Substitution notebook: a nanobody against a MerR-type helix-turn-helix domain

The target is a MerR-type HTH domain-containing protein from Bacillales; proteins of this family are typically DNA-binding transcription regulators.

Target sequence: MVVVKIGEYADLTGISKDTIRYYEKIGLLEPEIKNKHRNYKDNDAILINTIIKLKQTGFSLLEIKILFDWSKNLDQHKKLTQMEIQNVLQIKEIFQNKYAQIEQQENHIKQIKQVLLNANHKMEQLLERNKG

The binder is a nanobody of 114 residues, numbered here sequentially along the chain.

Starting sequence: QVQLQESGGGLVQAGGSLRLSCAASGSLTISAIMGWYRQAPGKQREFVAISDFWDSIYAGSVKGRFTISRDNAKNTVYLQMNSLEPEDTAVYYCNVYQRSTNYWGQGTQVTVSA

Everything below is computed, poses and verdicts alike: a structure prediction model's view of the interface, not a laboratory assay, decides whether a mutant counts as better or worse.

In the starting model, CDR1 lies along the target's W70-H77 stretch. Binder I30 rests against W70, S71, L74 and Q76, T29 against K72, and S27 hydrogen-bonds to D75. CDR2 covers the target helix around D42-L54: I50 and I57 meet I46, D52 hydrogen-bonds to T50, W54 reaches T50, L54 and F95, and D55 forms a salt bridge with K53. CDR3 contributes little beyond Y97 against N43. Each mutant below is built on the current lead, which at first is this design.

1. The first mutant carries G26A, I33D and D52N. In the starting design G26 has only a marginal contact with the target's H77, I33 sits against N43, and D52 touches I46 and hydrogen-bonds to T50. Computed binding stays level, so the starting design remains the current lead. N52 keeps both of D52's contacts, which suggests that the negative charge there is not essential. D33 has only slight contact with N43 and I46, and A26 has none that lasts.

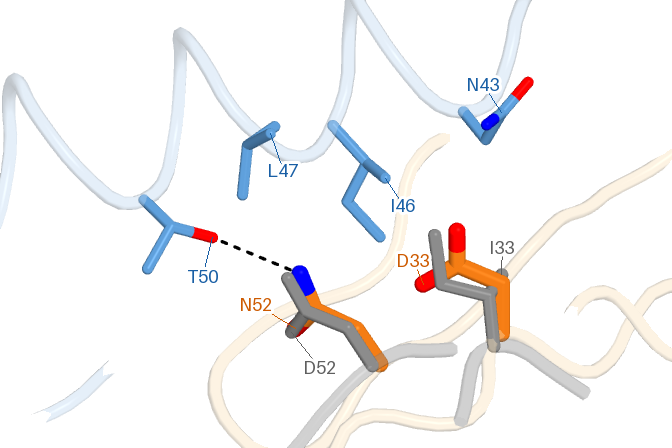
I33D and D52N in CDR1 and CDR2, with target residues N43, I46, L47 and T50; old side chains are gray, new ones orange and the target's residues blue. Dashes in these pictures mark polar contacts in a single prediction; the discussion ignores those that don't recur across predictions.

2. Two substitutions come together: T29->Y in CDR1 and S100->R in CDR3. T29 lies on the target's K72, while S100 only grazes E30. The mutant is a better predicted binder and becomes the current lead. Y29 now covers N73, L74 and D75, and R100 forms a salt bridge with E30 and hydrogen-bonds to its backbone. A larger aromatic surface and a new pairing of opposite charges could both help; the pair was not separated.

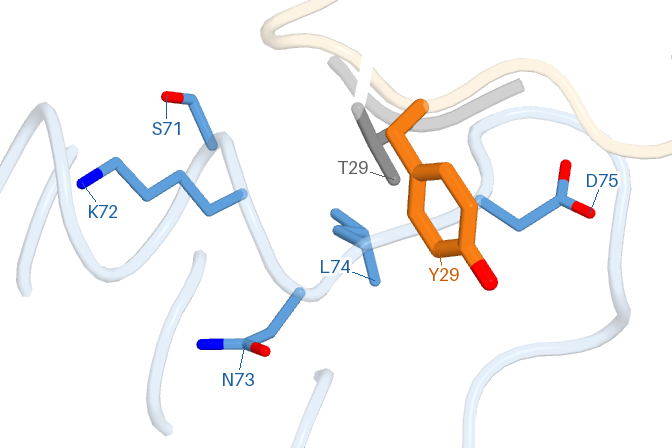
T29Y in CDR1, with target residues S71, K72, N73, L74 and D75.

3. Y29->I, I57->L and T101->V are made together. Y29 covers the target's N73, L74 and D75, I57 rests on I46, and T101 has no lasting contact. This mutant ranks worse, and the lead is kept. I29 falls back to K72 alone, whereas L57 keeps I46 and adds A45. The smaller reach of isoleucine at 29 is a plausible cause, though not an isolated one.

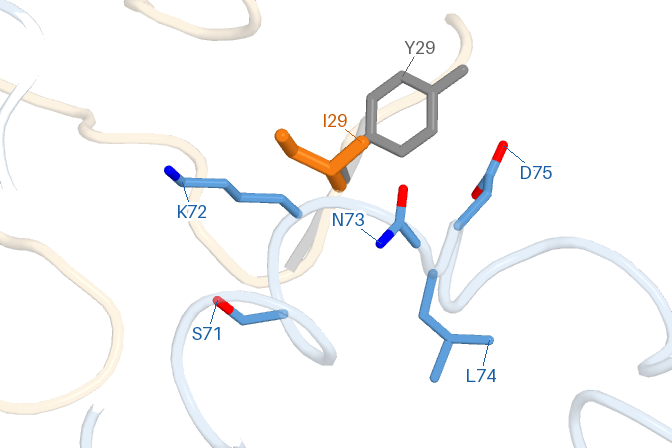
Y29I in CDR1, with target residues S71, K72, N73, L74 and D75.

4. The next mutant combines S27->K, S31->D and W54->Y. S27 hydrogen-bonds to the target's D75; S31 lies on S71 and K72, with a backbone hydrogen bond to S71; W54 fills a space between T50, L67 and F95. The mutant is predicted to bind far more weakly, and the lead stands. The model no longer places the binder reliably, so new contacts cannot be read. Tyrosine is smaller than tryptophan, which may leave that space underfilled, but the three changes cannot be told apart.

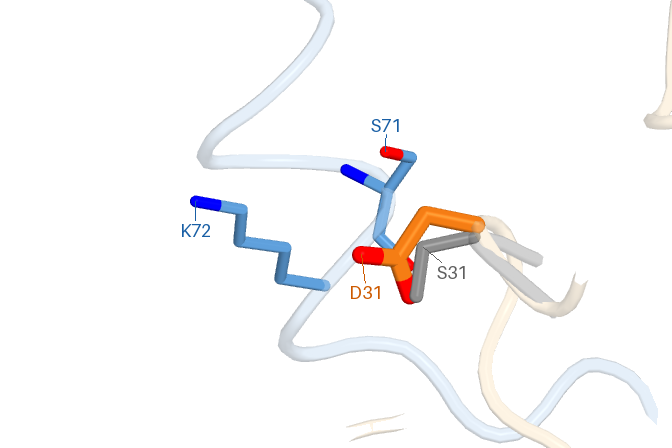
S31D in CDR1, laid onto the earlier design's pose, with target residues S71 and K72.

5. Y29->W is paired with D52->E. Y29 covers the target's N73, L74 and D75; D52 touches I46 and hydrogen-bonds to T50. Computed binding goes down sharply, and the lead is unchanged. No dependable pose emerges. Both replacements are bulkier than what they replace, so a poor fit is possible, but nothing shows which one matters.

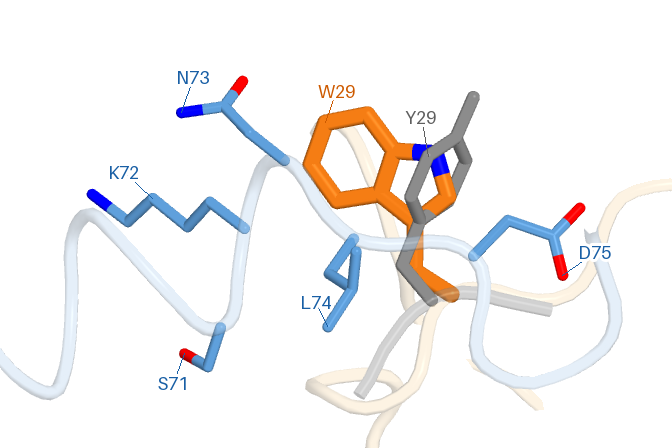
Y29W in CDR1, laid onto the earlier design's pose, with target residues S71, K72, N73, L74 and D75.

6. S27->H and W54->Q are tried together. S27 holds its hydrogen bond to the target's D75, and W54 its contacts with T50, L67 and F95. The result is a much poorer predicted binder, and it is set aside. The pose is again unreliable. Glutamine is polar and lacks an aromatic ring, a likely poor match for L67 and F95, although S27H may share the blame.

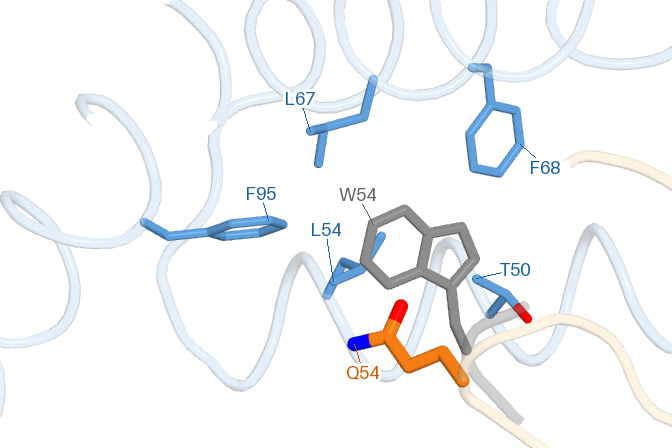
W54Q in CDR2, laid onto the earlier design's pose, with target residues T50, L54, L67, F68 and F95.

7. D55->S in CDR2 joins R99->L in CDR3. D55 makes a salt bridge with the target's K53; R99 has only fleeting contact with K72 and N73. The mutant ranks far worse, leaving the lead in place. Its predicted placement is too uncertain to interpret. Serine has no charge to pair with K53, which fits the drop, but R99L was changed at the same time.

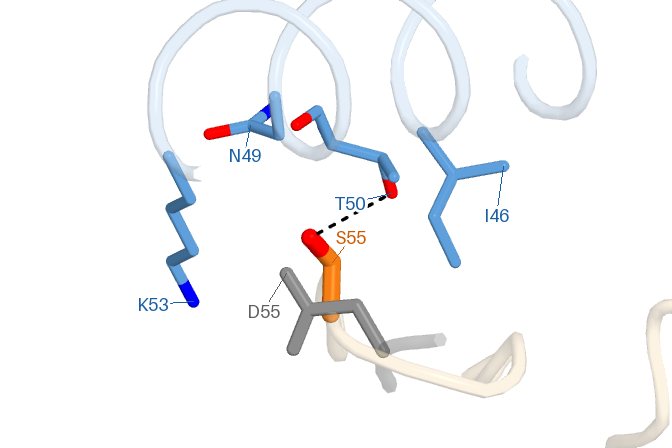
D55S in CDR2, with target residues I46, N49, T50 and K53.

8. S31->G, D52->Y and N102->D are introduced together. S31 lies on the target's S71 and K72, D52 touches I46 and hydrogen-bonds to T50, and N102 is only just within reach of N43. This mutant is predicted to bind better and is the new current lead. Y52 spreads over I46, L47, T50 and F68, a broader and partly greasy surface that suits an aromatic ring. G31 keeps the backbone hydrogen bond to S71, D102 is as peripheral as N102 was, and neighboring F53 now meets F68 and S71. S27 loses its hydrogen bond to D75, so that bond is evidently not indispensable.

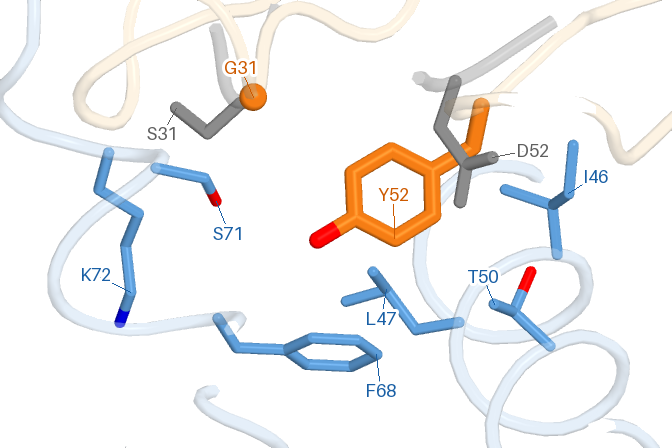
S31G and D52Y in CDR1 and CDR2, with target residues I46, L47, T50, F68, S71 and K72.

9. Y29->K, I33->M and I57->L form the next set. Y29 now spans the target's K72, N73, L74 and D75; I33 meets N43, I46 and L47; I57 meets A45, I46 and N49. Computed binding is essentially unchanged, and the lead is retained. K29 gains a salt bridge with D75 but loses L74, M33 keeps all of I33's contacts, and L57 gives up N49. Gains and losses may simply offset each other.

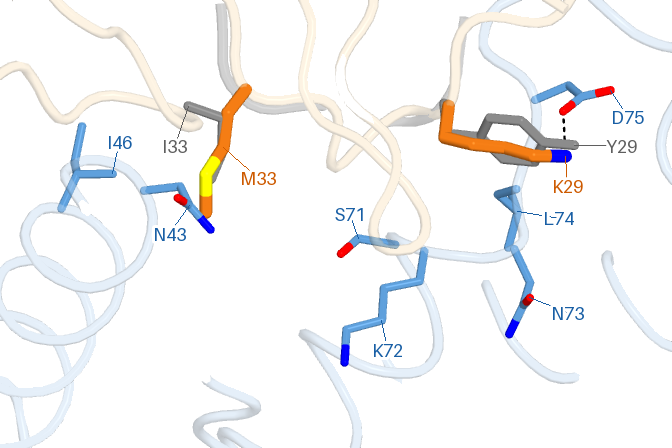
Y29K and I33M in CDR1, with target residues N43, I46, S71, K72, N73, L74 and D75.

10. G31->Y is combined with I57->M. G31 offers only its backbone hydrogen bond to the target's S71, and I57 touches A45, I46 and N49. The pair ranks better and is carried forward as the current lead. Y31 keeps the backbone bond and adds side-chain contact with S71, while M57 holds the same three residues as before. The added surface at 31 is a reasonable explanation, but the two substitutions are not separated.

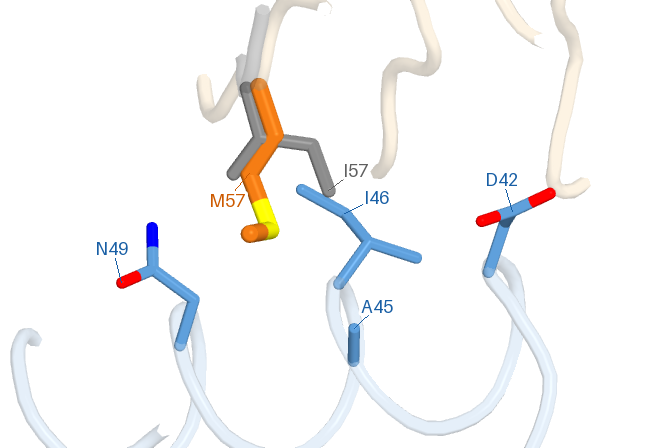
I57M in CDR2, with target residues D42, A45, I46 and N49.

11. Three substitutions arrive at once: Y29->F, Y31->V and I50->V. Y29 lies on the target's K72 and L74, Y31 on S71, and I50 on D42 and I46. The mutant is a far poorer predicted binder, so the lead stays. The model gives no trustworthy arrangement. Valine is smaller than either residue it replaces, so lost contact is a possible cause; Y29F removes only a hydroxyl, and its share is unknown.

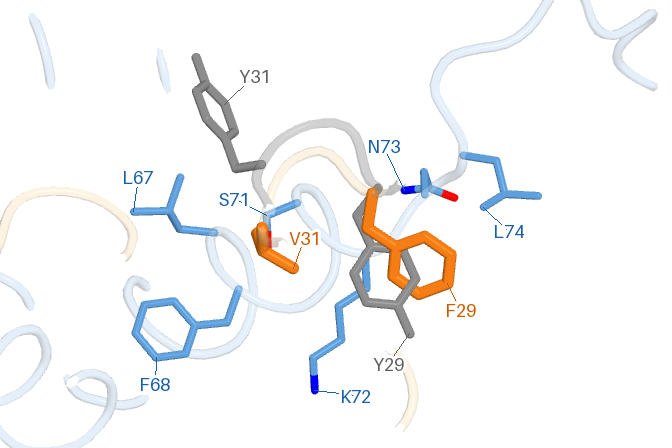
Y29F and Y31V in CDR1, laid onto the earlier design's pose, with target residues L67, F68, S71, K72, N73 and L74.

12. Y29->I and Y52->N are made together. Y29 lies on the target's K72 and L74; Y52 covers I46, L47, T50 and F68 and hydrogen-bonds to S71. Predicted binding becomes much weaker, and the mutant is dropped. Here the pose can be read: I29 still meets K72, N73 and L74, while N52 keeps only I46 and a hydrogen bond to T50. The lost aromatic surface at 52 is therefore the likelier cause.

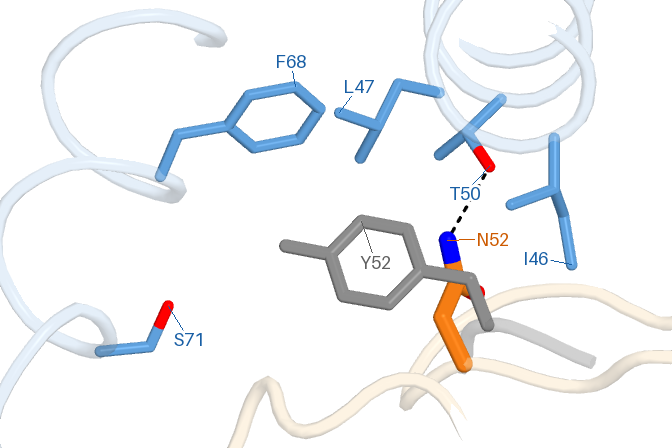
Y52N in CDR2, with target residues I46, L47, T50, F68 and S71.

13. Y52->T is joined by Y97->Q in CDR3. Y52 has the broad contact just described, and Y97 rests on the target's N43. The mutant ranks far worse and does not displace the lead. No clear pose is predicted. Both changes remove an aromatic ring, which may be the common fault.

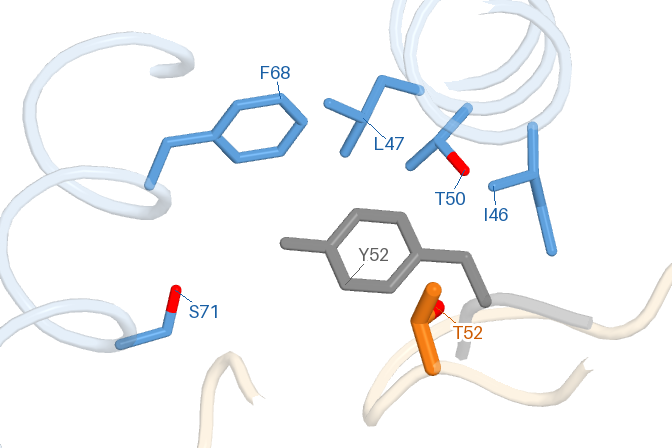
Y52T in CDR2, with target residues I46, L47, T50, F68 and S71.

14. I50->V and F53->V both trim CDR2. I50 touches the target's D42 and I46; F53 touches L67, F68 and S71. Computed binding falls steeply, and the lead holds. V50 retains I46 but not D42, and V53 keeps no lasting contact at all. Valine is probably too small to fill phenylalanine's place.

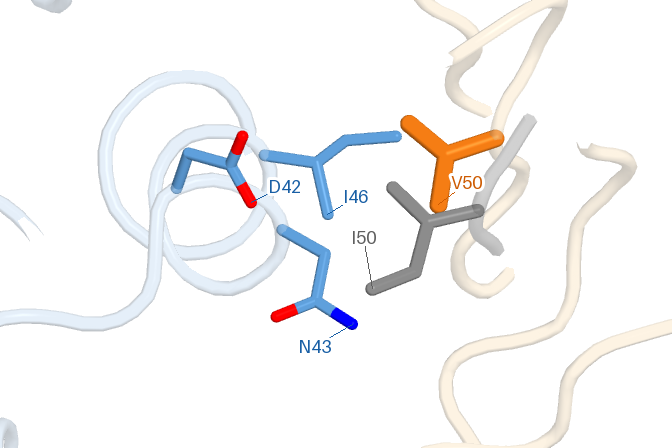
I50V in CDR2, with target residues D42, N43 and I46.

15. D55->E accompanies Y97->L. D55 now touches the target's I46, T50 and K53, with a salt bridge to K53 and hydrogen bonds to N49 and T50; Y97 rests on N43. This is a much worse predicted binder, and the lead remains. The pose is not dependable. Glutamate keeps the charge but is longer, so it may not fit the same close network; Y97L could also contribute.

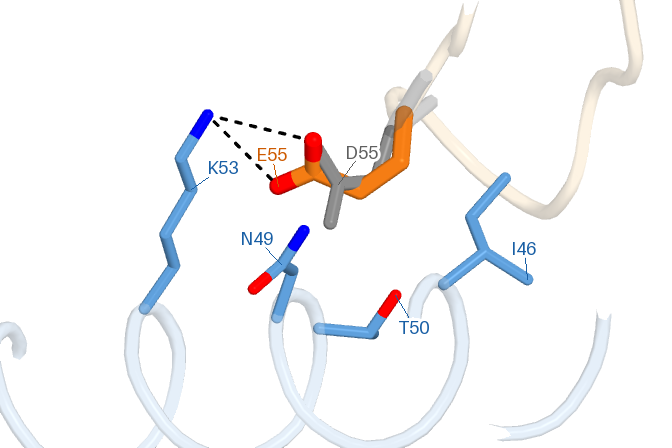
D55E in CDR2, with target residues I46, N49, T50 and K53.

16. Y52->D is paired with Y97->R. Y52 spans the target's I46, L47, T50 and F68 and hydrogen-bonds to S71; Y97 rests on N43. The mutant is predicted to bind far more weakly and is not adopted. D52 retains I46 and a hydrogen bond to T50 but loses the wider surface. R97 gains a salt bridge with D44 while sitting near K41, a like charge. The new salt bridge evidently does not make up for what is lost.

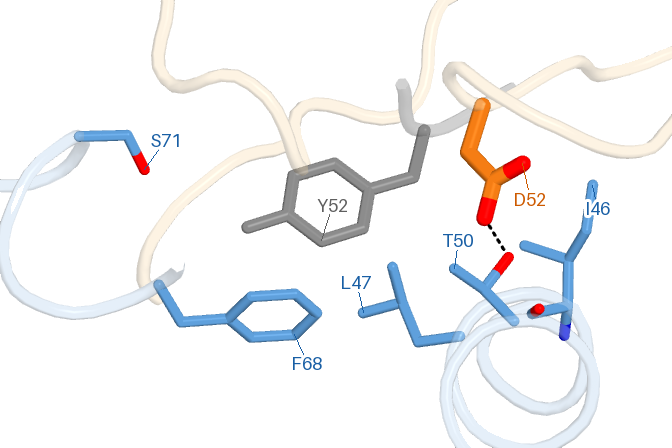
Y52D in CDR2, with target residues I46, L47, T50, F68 and S71.

The overall best is the mutant from paragraph 10, which carries T29Y, S31Y, D52Y, I57M, S100R and N102D relative to the start. It is a far better predicted binder than the starting design, and its modelled interface is confident.

Final sequence: QVQLQESGGGLVQAGGSLRLSCAASGSLYIYAIMGWYRQAPGKQREFVAISYFWDSMYAGSVKGRFTISRDNAKNTVYLQMNSLEPEDTAVYYCNVYQRRTDYWGQGTQVTVSA

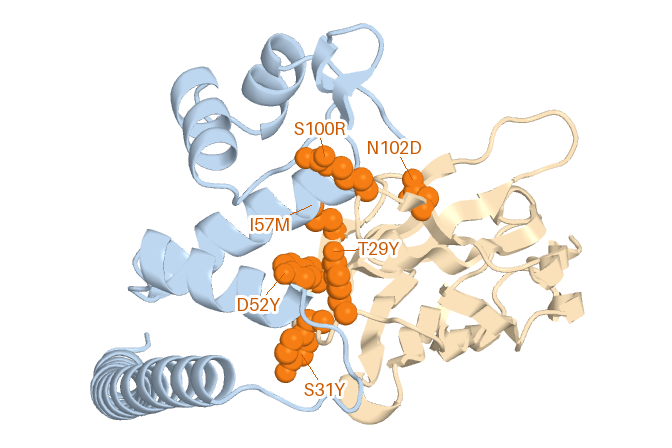
The whole final complex, with the target pale blue, the binder pale orange and the side chains that differ from the start shown as orange spheres.

What this target wants, as far as the predictions go, is a CDR2 that covers the D42-L54 helix and reaches F68, with CDR1 along S71-D75. Position 52 favors tyrosine over the small or polar N, T and D, although every test there included other changes. F53 and W54 appear to supply needed aromatic bulk against L67, F68 and T50, and D55 suits K53; neither serine nor the longer glutamate fared well in its place. I50 is best left alone, since both mutants with valine there did much worse.

In CDR1, tyrosine at 29 is favored, lysine is tolerated and isoleucine looks weaker. Position 31 accepts glycine or tyrosine, while the mutants with aspartate or valine there failed in company. Position 33 tolerates methionine, and position 57 accepts methionine. In CDR3, keeping Y97 against N43 is the safer choice, and R100 offers a charge partner for E30. The predictions advise against trimming the aromatic residues of CDR2, or trading their broad contact for a single polar bond.